Recognition of a fungal chromo domain protein by a nanobody

The target was a chromo domain-containing protein from Ophiocordyceps, and the sequence used may represent only one domain of it. The binder was a nanobody, a single antibody domain with three variable loops, CDR1 to CDR3.

Target sequence: MSATAVAPVSPVSDSQAMDEEFSSFSRFVNHRWAGTSIEIQVLWKDGDVTWEPEANLHADALDTLLGYWAGRGGRPSNPQAPDMYDIFAIRKHSRDRRRLMVEWVGYDPKEASWIRRAVIEDTAPQLVEEYWKRVSVCLKGT

Starting nanobody: EVQLVESGGGVVQPGGSLRLSCVASRIPGSPPVMAWYRQTPGNQRDWLATIRRGGSTKYADSVKGRFTVSRDNAKNTVYLQMNSLRPEDTALYYCRDGPHDYWGQGTLVTVSS

Structure prediction before any mutation:
């Protein structure tokens, strides 16, 4: 017979902290259009269900998101703008600054593509503005 | 990649209050889950509270009723309101991006008479 633990369960922490089910997704269940963006219906491990913006899941659960779309035969086209895709991030620019490398929401980062800057300035001007702001801060020597 | 910066720590008397902030430097979106932890010297980090993007919360029993976590998704900021502080609440307080193992450097809270 071994003695019980010398210290009780974590003497400086609370004994209740089993929050894994609260903090983890179980699976992606469904999706819907919210204007020009997609929301994903997410089942949490504790049984709760929420609608989460696809871009957030692209940032935080990319493999699960890509798996979800693969299981459904691919990410759907926007019925109101079938050739329009959501920009996740502008990753870099060409040497002449006329093209931007764009990562797309709901697609593998390997599928990022070079897009003419003027096209993105027309469709997502604030994202382009924020990109050049980041480039400017980087150049100041941080 | 995510950078987390905690602030708002300081020295306070027992029974006092402090409000901690954690700013998450994320280019797109809001983290689905953010959590607060604390650590005393020589001990493991203890979980205190978790908050989902939509506002749902869960607390450790030791702080339930005294601490309140909240968030401002537009600012990518999570707050910890700490009331009725006790000397045993003295610790280095950290925020964590729950889907990732990203931690801040911590903000020190000292509760002393």
């Amino acid at each position: 017979m071994s003695a019980t633990a010398v210290a009780p369960v974590s003497p400086v922490s609370d004994s209740q902290a089993m929050d894994e089910e609260f903090s983890s997704f179980s699976r992606f269940v469904n999706h819907r259009w919210a204007g020009t963006s997609i929301e994903i219906q997410v089942l949490w491990k504790d049984g709760d269900v929420t609608w989460e913006p696809e871009a957030n899941l692209h940032a935080d659960a990319l493999d699960t998101l890509l798996g979800y779309w693969a299981g459904r035969g691919g990410r759907p086209s926007n019925p109101q703008a079938p050739d329009m895709y959501d920009i996740f991030a502008i990753r870099k620019h060409s040497r002449d600054r006329r093209r931007l490398m764009v990562e797309w929401v709901g697609y593998d980062p390997k599928e990022a593509s070079w897009i003419r800057r003027a096209v993105i300035e027309d469709t997502a001007p604030q994202l382009v503005e924020e990109y050049w702001k980041r480039v400017s801060v980087c150049l100041k020597g941080t | 990649e995510v950078q987390l910066v905690e602030s708002g720590g300081g020295v306070v008397q027992p029974g006092g209050s402090l409000r901690l902030s954690c700013v998450a430097s994320r280019i797109p979106g809001s983290p689905p889950v953010m959590a607060w932890y604390r650590q005393t010297p020589g001990n493991q980090r203890d979980w205190l509270a978790t908050i989902r993007r939509g506002g749902s919360t869960k607390y450790a029993d030791s702080v339930k009723g005294r601490f309140t976590v909240s968030r401002d998704n537009a600012k990518n900021t999570v707050y910890l309101q700490m009331n009725s502080l006790r000397p045993e609440d003295t610790a280095l307080y950290y925020c964590r991006d729950g889907p990732h193992d990203y931690w801040g450097q911590g903000t020190l809270v000292t509760v002393s008479s």

The site on the target combined aromatic residues (Phe22, Phe25, Trp44 and Phe88) with acidic ones (Asp46, Asp48, Glu52 and Asp60). Residues are numbered sequentially along each chain, without an antibody numbering scheme. All structures and binding effects described here were computed rather than measured. Each variant was made by changing the best nanobody so far, called the parent, and was compared with it.

When Arg52Gln was modeled, the complex with the target was greatly destabilized. In the parent, this CDR2 arginine formed salt bridges with target Asp46 and Asp48, lay against target Phe22 and Trp44, and hydrogen-bonded to the Phe22 backbone. The variant could not be placed reliably on the target. Glutamine can donate hydrogen bonds but is neutral, so loss of the charge pairing was a likely cause.

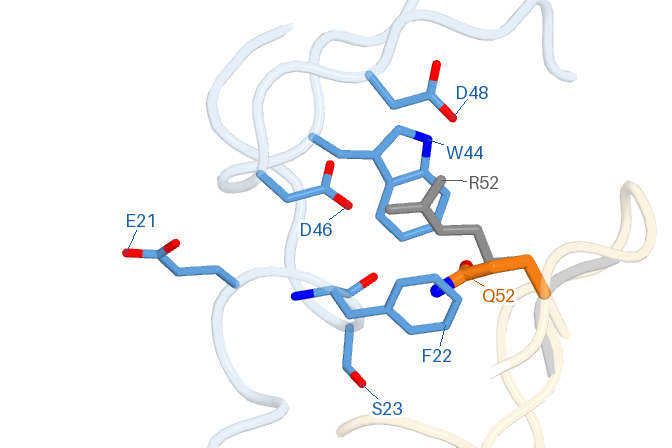
Arg52Gln overlaid on the parent's pose near target Phe22, Trp44, Asp46 and Asp48, with the old side chain gray, the new one orange and target residues blue. These views use one predicted model apiece and draw its polar contacts as dashes; the text counts only contacts that most of the models share.

For Arg26Asn+Ser30Arg, the predicted outcome was a large loss of affinity. In the parent's CDR1, Arg26 made a salt bridge with target Asp60, and Ser30 made a backbone hydrogen bond to target Asn56. No dependable binding pose emerged for the variant. Removing an ion pair and enlarging a small residue could each have contributed, and this variant alone did not separate them.

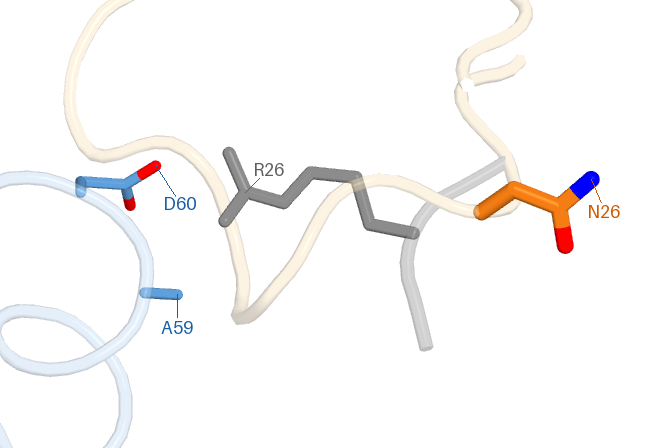
Arg26Asn overlaid on the parent's pose near target Ala59 and Asp60.

Introduced into the parent, Pro31Val+Thr57Arg was a predicted setback for binding. Pro31 in CDR1 had only grazed target Asp60, and valine made no consistent contact. At CDR2 position 57, threonine and arginine both just reached target Phe22. The nanobody shifted, and its framework Trp47 gained contact with target Ser15. These marginal contacts did not explain the loss, although removing proline may have loosened the loop.

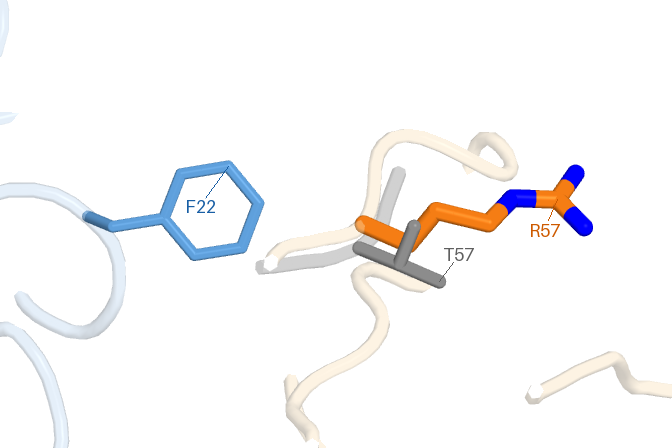
Thr57Arg beside target Phe22.

Modeling Arg52Thr strongly destabilized the complex, and no trustworthy arrangement of the two proteins was found. Short, branched and uncharged, threonine presumably could neither stretch along target Phe22 and Trp44 as arginine had nor pair with the two aspartates.

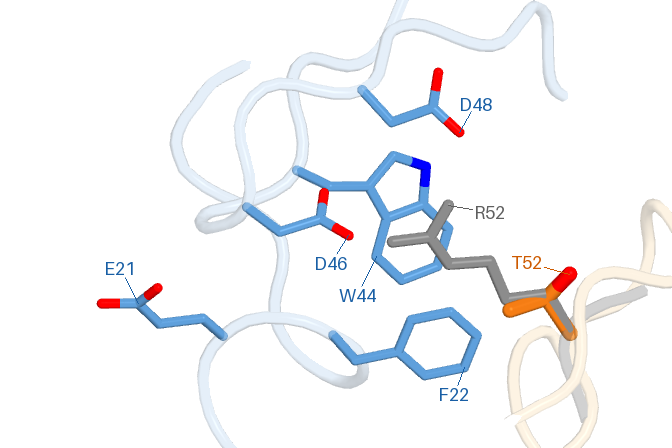
Arg52Thr overlaid on the parent's pose near target Phe22, Trp44, Asp46 and Asp48.

The prediction for Pro28Ser+Arg52Ile was a large drop in affinity. Pro28 in CDR1 had rested against target Phe88, a nonpolar contact less suited to serine, while isoleucine at binder position 52 offered hydrocarbon surface but no charge for the target's aspartates. The variant's pose was uncertain, and the loss could not be divided between the two changes.

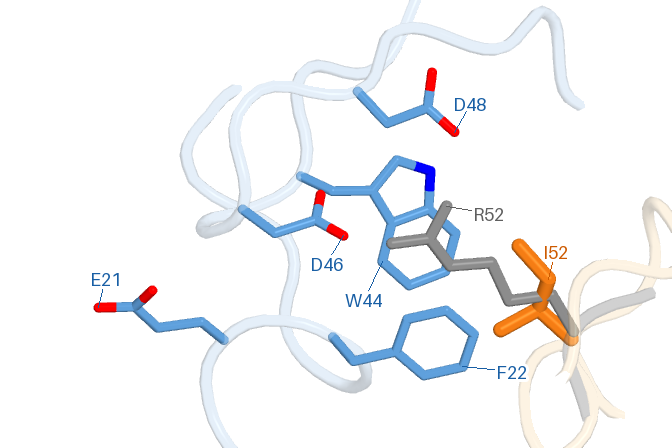
Arg52Ile overlaid on the parent's pose near target Phe22, Trp44, Asp46 and Asp48.

In this nanobody, Arg52His was a severe setback for predicted binding. The arginine's salt bridges and aromatic contacts gave way to a poorly defined complex. Histidine can stack with aromatic rings, but it is shorter than arginine and mostly uncharged at neutral pH, which probably left target Asp46 and Asp48 without a partner.

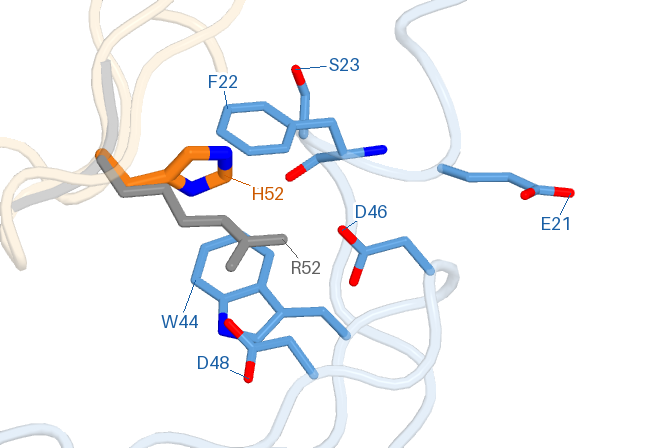
Arg52His overlaid on the parent's pose near target Phe22, Trp44, Asp46 and Asp48.

When Ser30Arg was modeled alone, the complex was destabilized. The backbone hydrogen bond to target Asn56 disappeared, and the arginine merely brushed target Asn56 and Asp60. As the nanobody shifted, its Arg53 traded packing against target Pro53 for target Asn56, and its Asp97 moved away from the like charge of target Asp60. A bulky residue seemed to disturb the seating of CDR1, even with an acid nearby. The loss was smaller than for Arg26Asn+Ser30Arg, suggesting that Arg26Asn had carried a cost of its own.

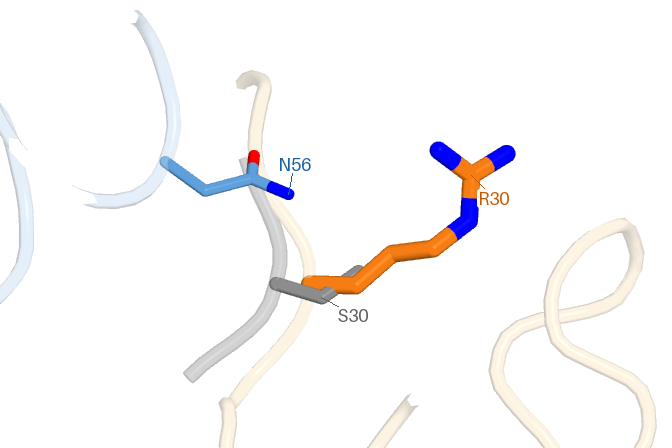
Ser30Arg beside target Asn56.

For Gly98Pro+Pro99Met, the predicted outcome was a gain of affinity. Neither CDR3 position had made a lasting contact before. Now binder Pro98 lay against target Met18, and binder Met99 against target Phe25 and Trp44. Elsewhere, binder Asp61 gained a backbone hydrogen bond to target Gln16. Methionine's flexible, sulfur-containing chain adapts well to aromatic rings, and the added nonpolar contact plausibly explained the gain, though neither change was tested alone. This variant became the parent.

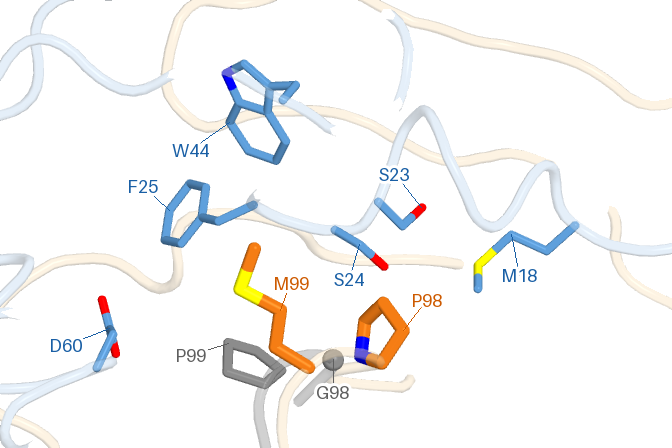
Gly98Pro+Pro99Met with target Met18, Phe25, Trp44 and Asp60.

Introduced into the new parent, Pro28Thr+Arg52Glu was a major predicted setback. The nanobody adopted a different pose, in which its Glu52 touched target Gly74 and Arg75 and hydrogen-bonded to target Tyr107. Binder position 28 lost target Phe88 and found no stable replacement. Repulsion between the glutamate and target Asp46 and Asp48 probably disfavored the original pose, although Pro28Thr may also have contributed.

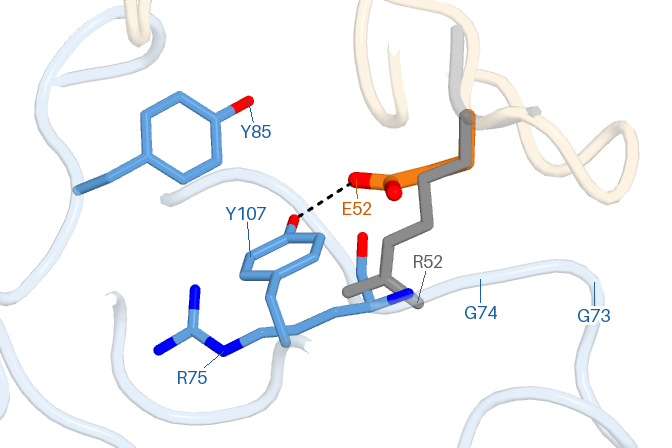
Arg52Glu, with the two nanobodies superimposed, near target Gly74, Arg75 and Tyr107.

When Arg52Lys+Ser56Thr was modeled, the stability of the complex was essentially unaffected. Lysine kept both salt bridges and the packing against target Phe22 and Trp44, losing only the hydrogen bond to the Phe22 backbone. Threonine at CDR2 position 56 contacted target Phe22 as serine had. A long chain ending in a positive charge thus appeared to matter more at binder position 52 than that hydrogen bond. The changes were not carried forward.

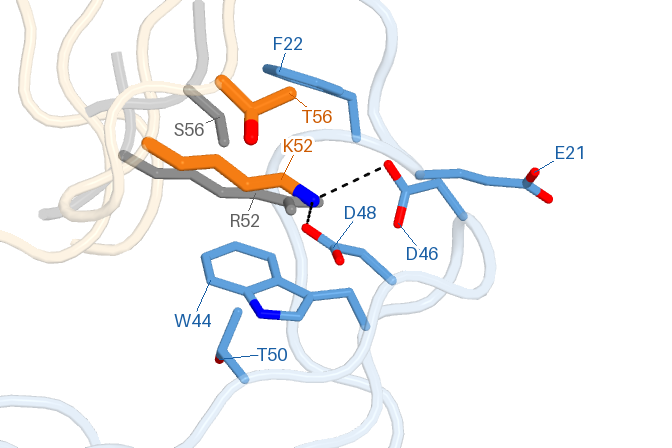
Arg52Lys+Ser56Thr with target Phe22, Trp44, Asp46 and Asp48.

For Arg52Gln, now in the parent carrying Pro98 and Met99, the prediction was a large loss of affinity. The nanobody bound differently in the model, with glutamine touching target Gly74 and hydrogen-bonding to the backbone of target Arg75 in place of all the arginine's contacts. The added CDR3 packing was apparently unable to hold the original pose without the positive charge.

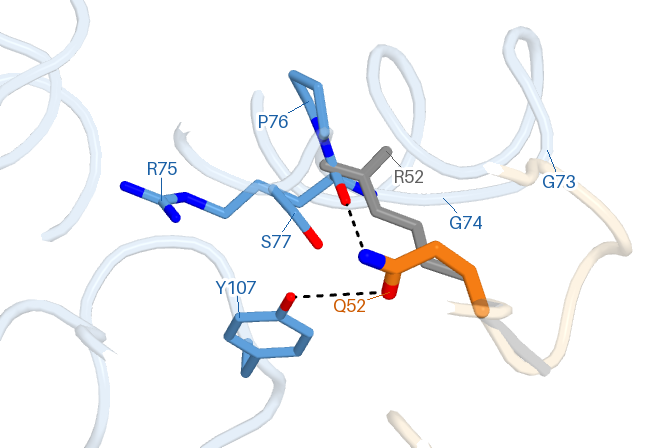
Arg52Gln, with the two nanobodies superimposed, near target Gly74, Arg75 and Pro76.

Introduced on its own, Arg52Ile was a large setback for predicted binding and left no well-defined pose. Isoleucine might have suited target Phe22 and Trp44, but it could not replace the salt bridges. Hydrophobic character alone seemed insufficient here.

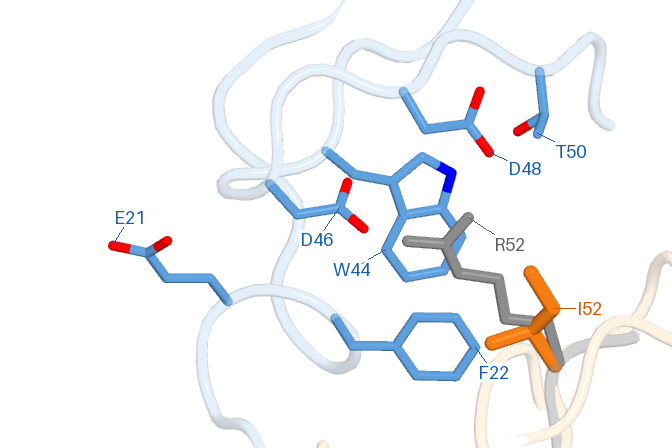
Arg52Ile overlaid on the parent's pose near target Phe22, Trp44, Asp46 and Asp48.

When Pro32Leu was modeled, the complex was stabilized. This CDR1 proline had contacted target Phe25 and Asp60. Leucine kept both, extended to target Glu52, Asn56 and Leu57, and made a backbone hydrogen bond to target Asp60. Its larger side chain probably filled the space better, and unlike proline it has a backbone NH to donate. Binder Met99 also gained contact with target Asp60, binder His100 moved its hydrogen bond from the backbone of target Asp60 to that of Ala59, and binder Ala60 lost contact with target Gln16. This variant became the parent.

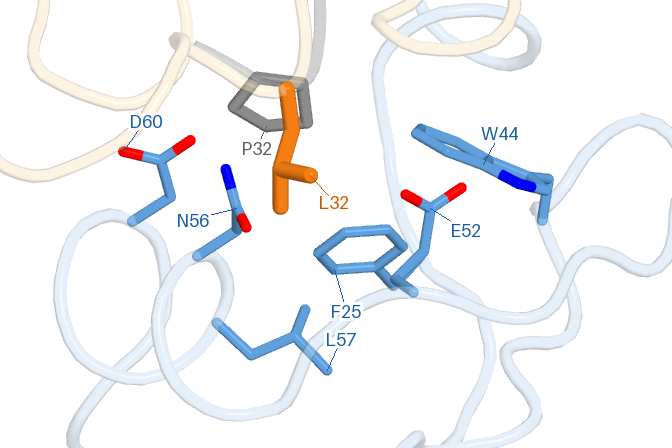
Pro32Leu with target Phe25, Glu52, Asn56, Leu57 and Asp60.

For Ser30Gly, the predicted outcome was no appreciable change in affinity. Glycine preserved the hydrogen bond to target Asn56, which came from the binder's backbone, so the serine hydroxyl appeared dispensable. Together with Ser30Arg, this suggested a position suited to small residues. The parent was retained.

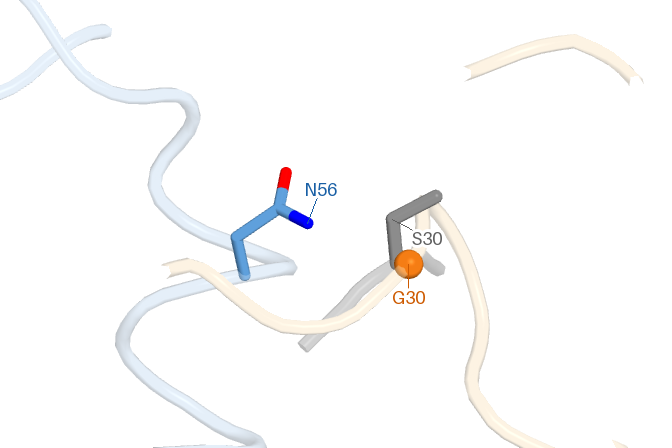
Ser30Gly beside target Asn56.

Placed in this parent, Leu32Asp was a severe predicted setback. Aspartate retained contact with target Phe25 and Asp60, including the backbone hydrogen bond, but lost leucine's packing against target Glu52, Asn56 and Leu57. It also brought a negative charge close to target Glu52 and Asp60, and binder Arg53 lost its hydrogen bond to the backbone of target Trp51. Repulsion and poorer packing probably outweighed the bond that survived.

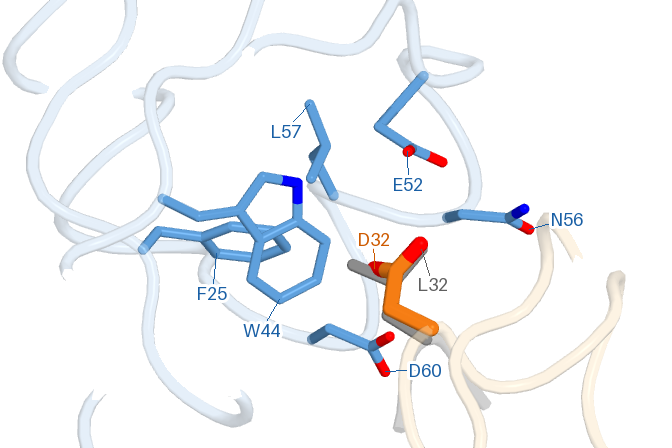
Leu32Asp with target Phe25, Glu52, Asn56, Leu57 and Asp60.

Modeling Ser56Ala left the complex about as stable as before. In this parent the CDR2 serine only skimmed target Phe22, whereas alanine sat against it. The closer contact brought no evident predicted benefit, consistent with a position tolerant of several small side chains, and serine was kept.

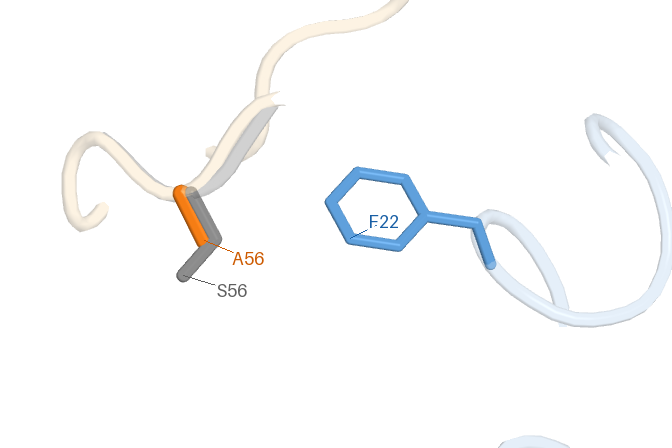
Ser56Ala beside target Phe22.

For Arg52Glu alone, the computed outcome was a large loss of affinity, with no credible pose. In the parent's arrangement, the change would have replaced two salt bridges with a negative charge facing target Asp46 and Asp48. Charge reversal therefore seemed sufficient to disrupt the complex without any change at binder position 28.

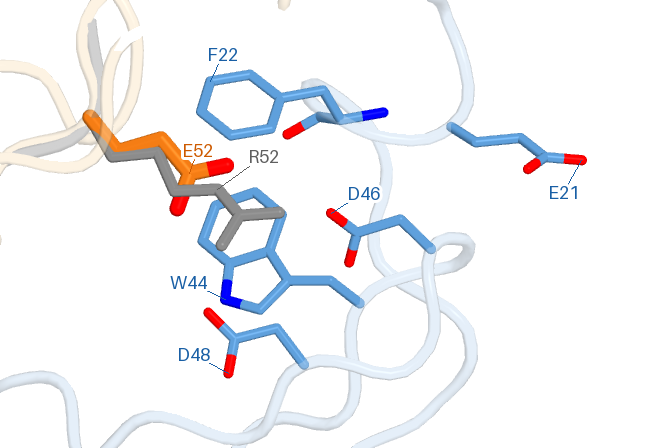
Arg52Glu overlaid on the parent's pose near target Phe22, Trp44, Asp46 and Asp48.

Introduced into the parent carrying Leu32, Arg52Ile was a large setback for predicted binding, and the nanobody again could not be positioned with confidence. Even the fuller packing of both CDR1 and CDR3 apparently did not compensate for losing the arginine's ion pairs and aromatic contacts.

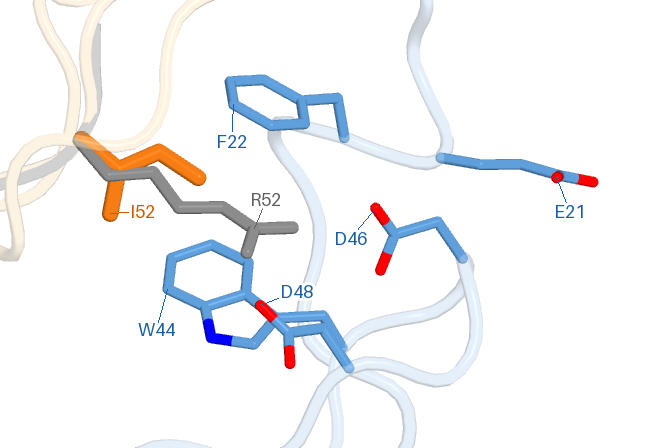
Arg52Ile overlaid on the parent's pose near target Phe22, Trp44, Asp46 and Asp48.

The best design overall was Pro32Leu+Gly98Pro+Pro99Met. It was predicted to bind far better than the starting nanobody, and its interface was modeled with confidence.

Final nanobody: EVQLVESGGGVVQPGGSLRLSCVASRIPGSPLVMAWYRQTPGNQRDWLATIRRGGSTKYADSVKGRFTVSRDNAKNTVYLQMNSLRPEDTALYYCRDPMHDYWGQGTLVTVSS

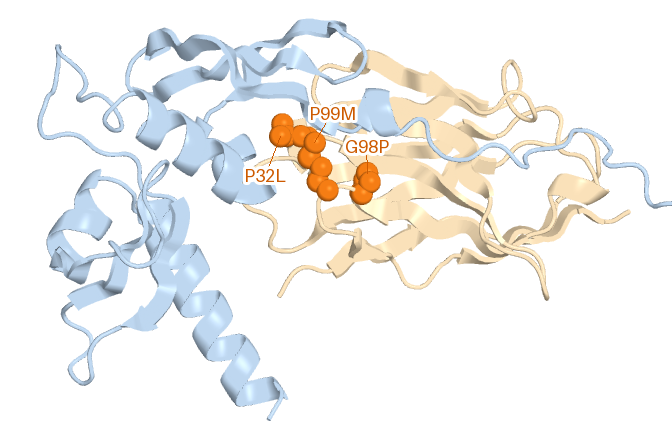
The whole final complex, with the target pale blue, the nanobody pale orange and the side chains that differ from the start as orange spheres.

Above all, the predictions favored a long, positively charged side chain at binder position 52, able to lie against target Phe22 and Trp44 while pairing with target Asp46 and Asp48. Arginine served, as did lysine in the one variant containing it. Predicted gains came with added nonpolar contact: leucine at binder position 32 against target Phe25 and Leu57, and the binder pair Pro98 and Met99 against target Met18, Phe25 and Trp44. A small residue at binder position 30 preserved the backbone bond to target Asn56.

Other contacts in the final model were not tested individually. Binder Arg53 paired with target Glu52, binder Pro28 met target Phe88, and binder Val33 met target Ser23 and Trp44. Binder Thr50 and Lys58 lay against target Phe22, binder Trp47 against target Met18, and binder His100 against target Asp60.

The predictions disfavored neutral or acidic residues at binder position 52, aspartate at 32, arginine at 30, and the combination Pro31Val+Thr57Arg. On this acidic and aromatic surface, they favored positive charge where it could form salt bridges, with well-fitted nonpolar side chains covering the neighboring rings.